A binder for this site on a bacterial SRPBCC family protein has to meet charged and greasy side chains at close quarters. Acidic and basic groups on helices and loops lie beside an aromatic ring, and any of them that is covered must trade water for a suitable partner. The binder here is a 116-residue nanobody, numbered sequentially along its chain, as is the target. All structures and effects come from computational prediction and may not reflect real binding.

Target sequence: MIQGVTISFLNTAVSRSFRSPCSHIWELLTDTATWPRWGPSVKAVECGNRFIRQGTEGRVKTAGGIWLPFIITGYDEGRFWSWKVAGIPATGHRLEPRGDGLCQLTFEVPLLAAPYAYICKIALDRIAGILE

Starting nanobody: EVQLVESGGGLVQAGGSLRLFCAASGFTFSSYHTAWLRQAPGKRREWVALIYKSGFTYYADSVKDRFTISRDNAKNTVSLQMNSLKPEDTAIYFCARLKGNEIDLWGQGTQVTVSS

Computed backbone of the complex, before any changes:
């Protein structure tokens, strides 16, 4: 047993670079109406606001047909947002501009949900299909 | 004064086409997201199409591949080309500007009626 060694896994990360401006990706990510098209776990959204901001609340319908509440818990305009679903921390979404005219999108997945990384990869591919 | 004015509504037979226009005064469309919404009798207002300030577009599933939203920055207008119209497309159509995450400006609406 290794005592005093802390393995610090805040998140596992899945990334893709896009030839789209970060602003285009941000518009898609924050527009709740688009979530069912790129989010495989989201079948429908009920939200009083079309676009999210810090503290936005709503409900998402899972692939299994069950509605779960969500709240936007982190929000940095144009750069990052994260949420809780049914009270459980869910994905973070981070944009980083690249110096070559590209934008990198990273989905930050909590370690307890690491198998969800496959869902995030599908989501990134779907976003690319919408934008490119 | 800041306003939106819709035009181009009317009566059309099923299968026909219409083109709606939305003219802005007092601001430029390129600085905002702009949407078309519609309200059929007895129904809630629903989103039809959106053009983001970046120029990227998104459509409700019910109108995808039949309707096209576009923006002319030189004329400062947004339009909605509606093809293959169906009776269920009958509604009052509204142009709307989004500021942040809310609609902050509505047009007066234009009636579209699709007869079978």
């Amino acid at each position: 047993m290794i005592q005093g060694v802390t393995i610090s896994f805040l998140n596992t990360a899945v990334s893709r670079s896009f030839r789209s401006p970060c602003s285009h990706i941000w518009e898609l990510l924050t527009d709740t109406a688009t979530w069912p098209r790129w989010g495989p776990s989201v079948k429908a959204v009920e939200c009083g606001n079309r676009f999210i901001r810090q503290g936005t609340e709503g409900r998402v319908k899972t692939a299994g047909g069950i509605w779960l509440p969500f709240i936007i818990t982190g929000y940095d305009e144009g750069r990052f947002w994260s949420w809780k679903v049914a009270g459980i921390p869910a994905t973070g979404h981070r944009l980083e501009p690249r110096g070559d005219g590209l934008c990198q999108l990273t989905f930050e997945v909590p370690l307890l949900a690491a198998p969800y990384a496959y869902i995030c990869k599908i989501a990134l591919d779907r976003i690319a299909g919408i934008l490119e | 004064e800041v306003q939106l004015v819709e035009s181009g509504g009317g009566l059309v037979q099923a299968g026909g086409s219409l083109r709606l226009f939305c003219a802005a005064s007092g601001f430029t469309f390129s600085s905002y997201h702009t949407a078309w919404l519609r309200q059929a009798p007895g129904k809630r207002r629903e989103w039809v199409a959106l053009i983001y300030k970046s120029g990227f577009t998104y459509y409700a599933d019910s109108v995808k591949d039949r309707f096209t939203i576009s923006r002319d920055n030189a004329k400062n207008t947004v339009s909605l080309q509606m093809n293959s119209l169906k009776p269920e497309d009958t509604a009052i159509y509204f142009c709307a500007r989004l500021k942040g995450n809310e609609i902050d400006l509505w047009g007066q609406g234009t009636q579209v009626t699709v007869s079978s």

The starting design serves as the current lead, and the first substitution is Y52L in CDR2. The binder's Y52 lies against target E27, D31 and F51 and hydrogen-bonds to D31. This design is predicted to bind more weakly than the current lead. No reliable pose emerges, so its contacts are unknown, but leucine has neither the flat ring nor the hydroxyl that suits a carboxylate such as D31.

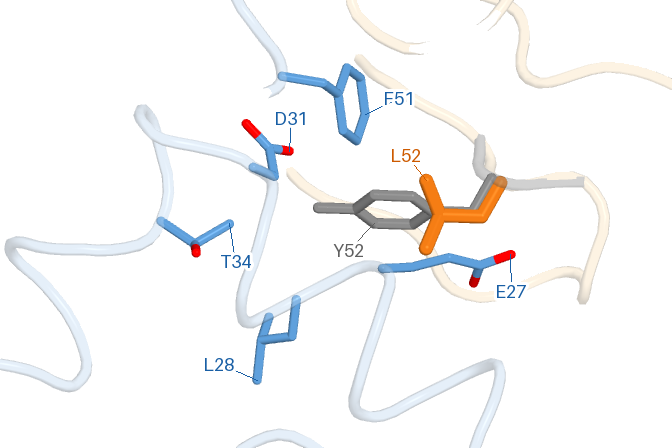
Y52L overlaid on the earlier pose near target E27, D31 and F51, with the old side chain gray, the new one orange and target residues blue. These views use one predicted model apiece and draw its polar contacts as dashes; the text goes by what most predictions agree on, which may be fewer bonds.

Y58L alters another CDR2 tyrosine, which rests on target A33, T34 and R37 and hydrogen-bonds to the backbone of A33. In the modelled complex, this is an affinity-reducing change. The binder's placement becomes uncertain, perhaps because a short, branched side chain cannot reach across this helical patch.

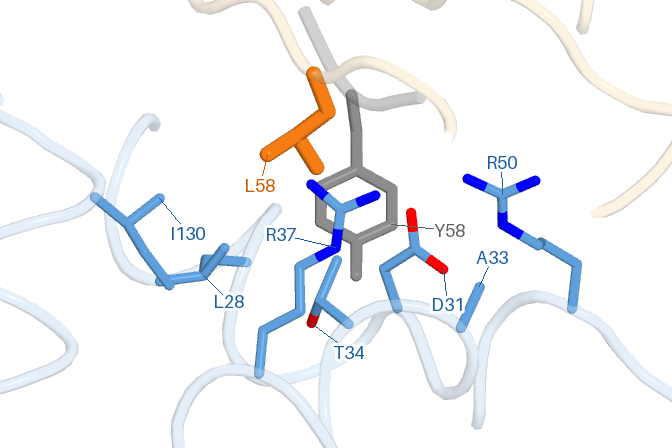
Y58L beside target A33, T34 and R37.

Y52G removes the side chain that touches target E27, D31 and F51. Introducing it is expected to lower binding. Again the model settles on no clear pose. Glycine offers neither packing nor a side-chain hydrogen bond, and may also loosen the loop.

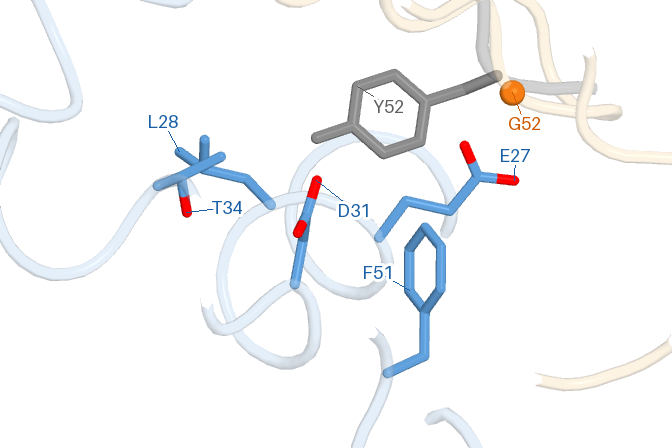
Y52G overlaid on the earlier pose near target E27, D31 and F51.

In CDR3, N101R replaces an asparagine that contacts target F51 and R53, hydrogen-bonding to the backbone of the former and to the latter. The prediction is a probable loss in affinity. There is no dependable structure to inspect, although a long cation beside target R53 would plausibly be repelled.

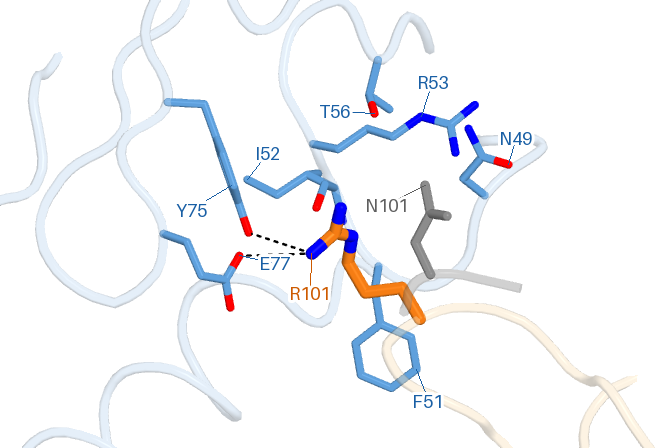
N101R with target F51, I52, R53 and E77.

S54R enlarges a CDR2 serine that sits against target H24 and hydrogen-bonds to E27, partly through backbone. The computed result is a looser binder than the current lead, without a well-defined pose. Arginine might seem a natural partner for E27, but it may be too bulky this close to the helix.

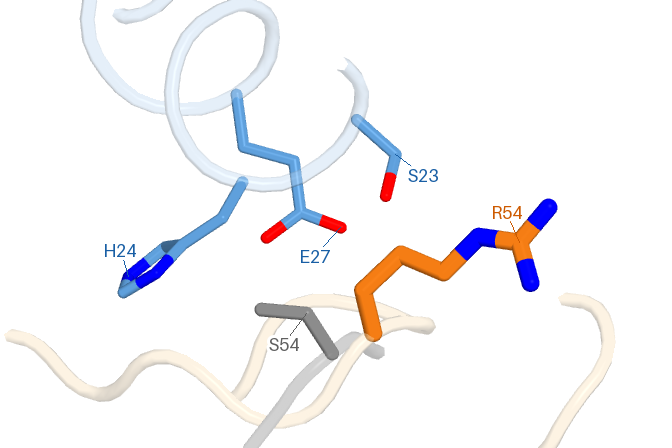
S54R next to target S23, H24 and E27.

L98I rearranges the branching of a CDR3 leucine that leans on target F51. In this binder, it boosts predicted binding, and the design becomes the current lead. Isoleucine still meets F51, while the binder's N101 loses its hydrogen bond to that residue's backbone. The contacts do not explain the gain; a better fit against the ring is one possibility.

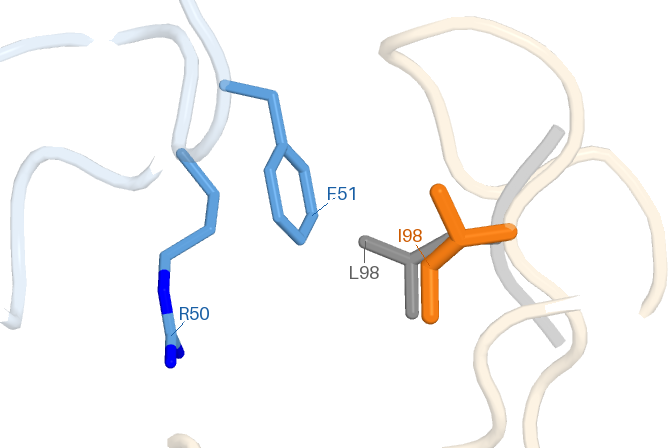
L98I beside target R50 and F51.

With I98 carried forward, Y58R replaces a tyrosine that now lies on target A33, T34 and R50. This design is predicted to bind far more weakly than the current lead. It cannot be placed with confidence, possibly because it brings positive charge close to target R37 and R50.

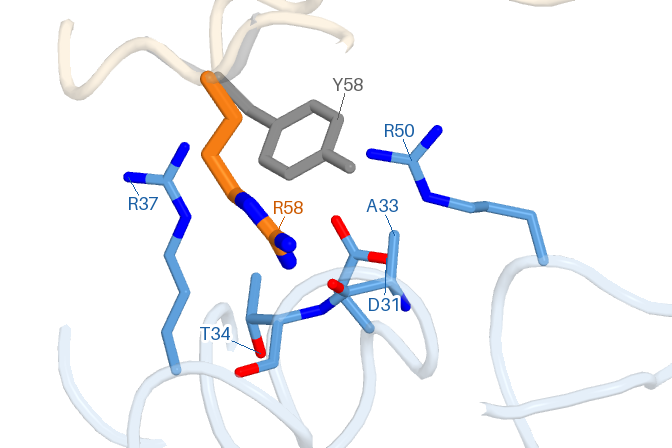
Y58R overlaid on the earlier pose near target A33, T34, R37 and R50.

K53H changes a CDR2 lysine that only grazes target E27. For the modelled complex, the substitution reduces affinity. Histidine makes no persistent contact, and the salt bridge between binder E102 and target R53 disappears. Shorter and mostly neutral, histidine may forfeit a loose attraction to E27.

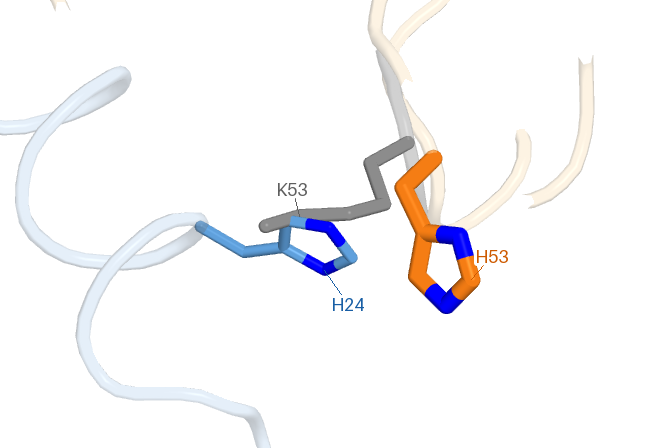
K53H near target H24, with the old binder overlaid on the new pose.

F56S exchanges a CDR2 phenylalanine, by now just brushing target E27 and L131, for serine. Introducing it is expected to raise binding, and this design takes over as the current lead. Serine has no lasting contact with the target, so no new interaction accounts for the gain. A small polar group may simply suit the interface's edge better than a poorly buried ring.

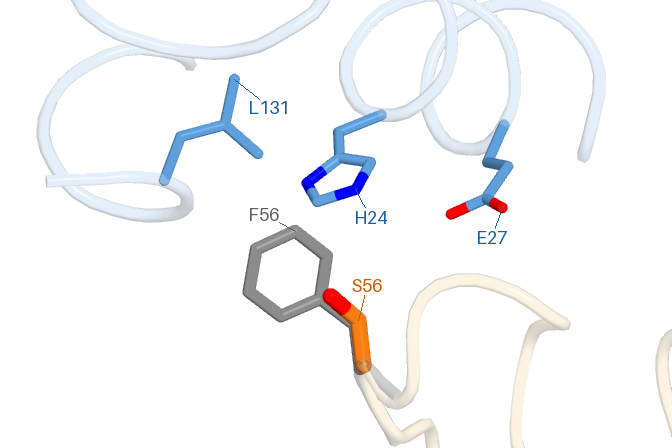
F56S with target H24, E27 and L131.

On the I98 and S56 background, Y58M replaces a ring that spans target A33, T34, R37 and R50. The model suggests no real difference in affinity, and the current lead stays. Methionine keeps contact with T34 and R37 only. Long, flexible and uncharged, it may cover enough of this patch while avoiding leucine's short reach and arginine's charge.

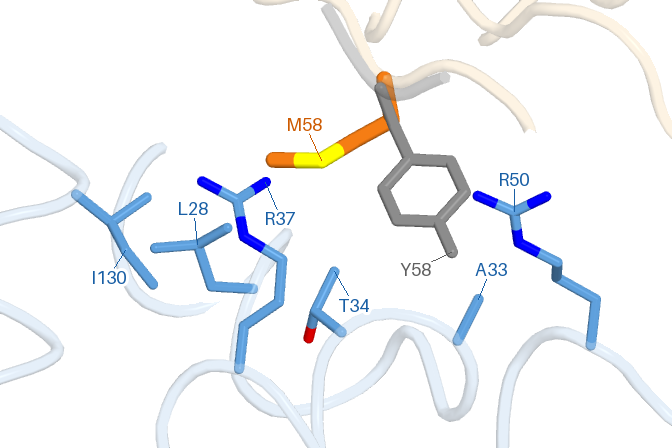
Y58M against target A33, T34, R37 and R50.

L50D puts an acid in place of the CDR2 leucine that touches target F51. It likely makes a much looser binder, according to the prediction. No trustworthy pose results. In this background, the loss of nonpolar contact and the cost of burying a carboxylate may go uncompensated.

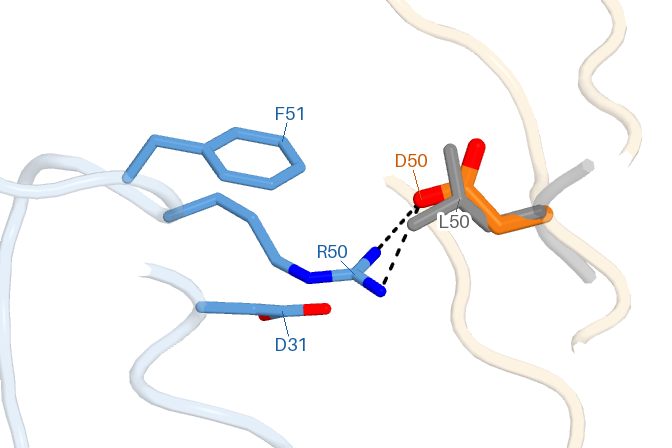
L50D near target D31, R50 and F51.

Y52W enlarges the ring that, in the current lead, meets target E27 and D31 and hydrogen-bonds to D31. In this binder, it sharply reduces computed binding and leaves the pose unresolved. With leucine and glycine also faring worse, the position seems to need tyrosine's particular size and hydroxyl, and aromatic character alone appears insufficient.

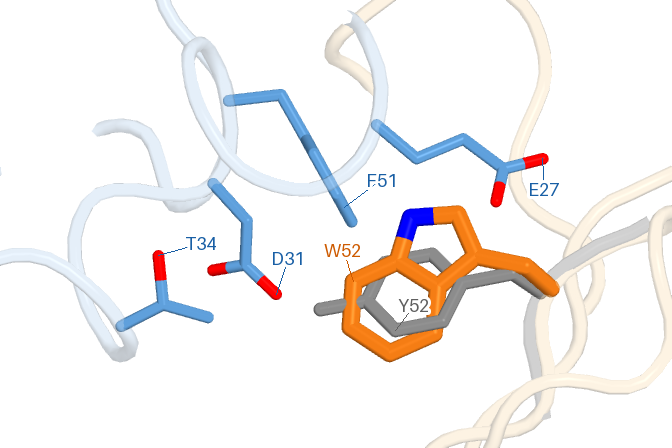
Y52W overlaid on the earlier pose near target E27, D31 and F51.

L50R swaps the leucine on target F51 for a cation. This design is predicted to bind far more weakly than the current lead. Its pose is likewise undetermined, but arginine could crowd F51 and repel the nearby target R50.

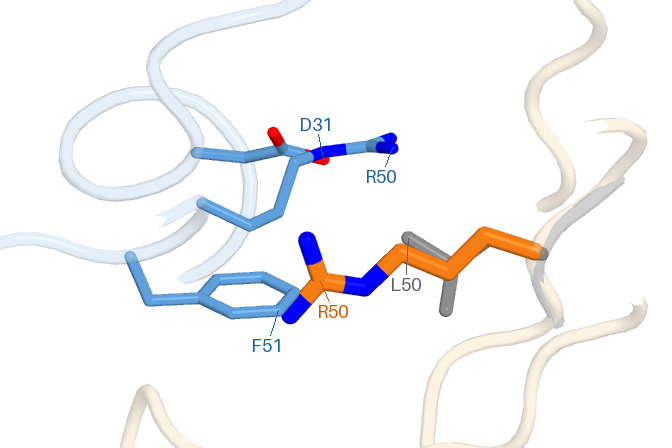
L50R overlaid on the earlier pose near target D31, R50 and F51.

The next design combines L50D, Y58M and I103V. Beforehand, binder L50 touches target F51, Y58 covers target A33, T34, R37 and R50, and I103 in CDR3 has no regular contact. In the modelled complex, the combination is strongly affinity-enhancing, and it becomes the current lead. Binder D50 forms a salt bridge with target R50, M58 rests on target T34 and R37, and V103 remains out of contact. The binder's W47 now reaches target F51, its Y52 hydrogen-bonds to target R50, and its K53 meets target H24. Meanwhile binder H33 loses contact with target E27, and binder S54 loses its hydrogen bonds to it.

Alone, L50D is predicted to be very damaging and Y58M neutral, while I103V is untested, so no single substitution earns the credit. One reading is that removing the tyrosine frees target R50 to pair with the aspartate, while W47 takes over contact with F51.

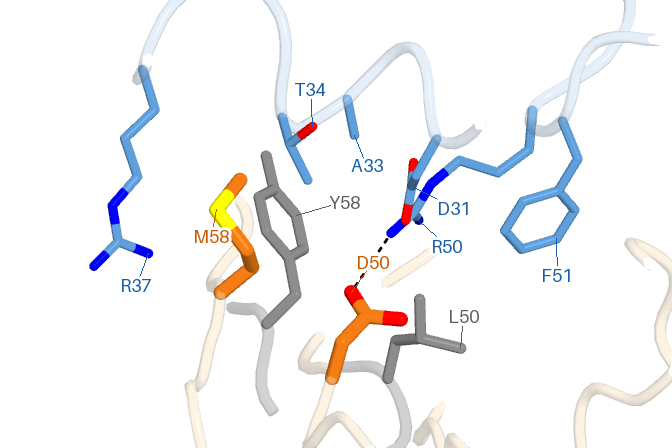
L50D and Y58M among target T34, R37, R50 and F51.

K53H is then made on this background, where the lysine lies against target H24 and E27 and has a backbone hydrogen bond to E27. Introducing it is expected to lower binding greatly, so the lysine stays. Histidine still touches H24 and hydrogen-bonds to E27. Binder S54 gains a hydrogen bond to the backbone of target I130, and binder N101 reaches E27. However, binder Y52, S54 and M58 lose their contacts with target E27, H24 and T34, respectively. As before, lysine's length and charge may matter, here by keeping CDR2 seated.

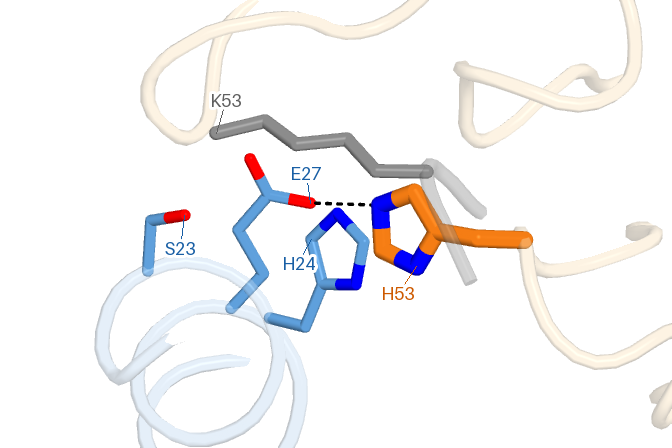
K53H beside target S23, H24 and E27.

The best design overall carries L50D, F56S, Y58M, L98I and I103V. It is predicted to bind far better than the starting nanobody, with a confidently modelled interface.

Final nanobody: EVQLVESGGGLVQAGGSLRLFCAASGFTFSSYHTAWLRQAPGKRREWVADIYKSGSTMYADSVKDRFTISRDNAKNTVSLQMNSLKPEDTAIYFCARIKGNEVDLWGQGTQVTVSS

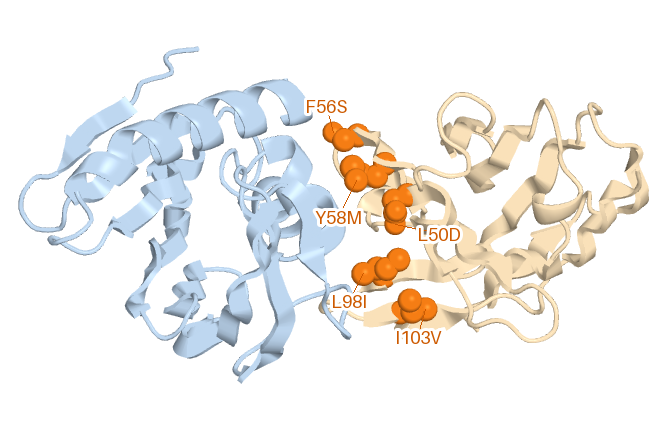
The final complex, with the target pale blue, the binder pale orange and side chains that differ from the start shown as orange spheres.

The predictions favor a binder that surrounds target F51 with H33, W47, I98 and N101, with isoleucine preferred over leucine at 98. Asparagine at 101 also hydrogen-bonds to target Y75 and the backbone of target I52. Facing target H24, E27 and D31, they favor tyrosine at binder position 52, lysine at 53 and a small serine at 54, with serine over phenylalanine at the peripheral position 56. Target T34 and R37 accept tyrosine or methionine at 58, and R37 also hydrogen-bonds with binder T57 through backbone. Aspartate at 50, paired with target R50, is favored only in the company of M58 and V103; without them, leucine does better. The substitutions to avoid are arginine at 50, 54, 58 or 101, histidine at 53, leucine at 58, and any of the tested replacements for Y52.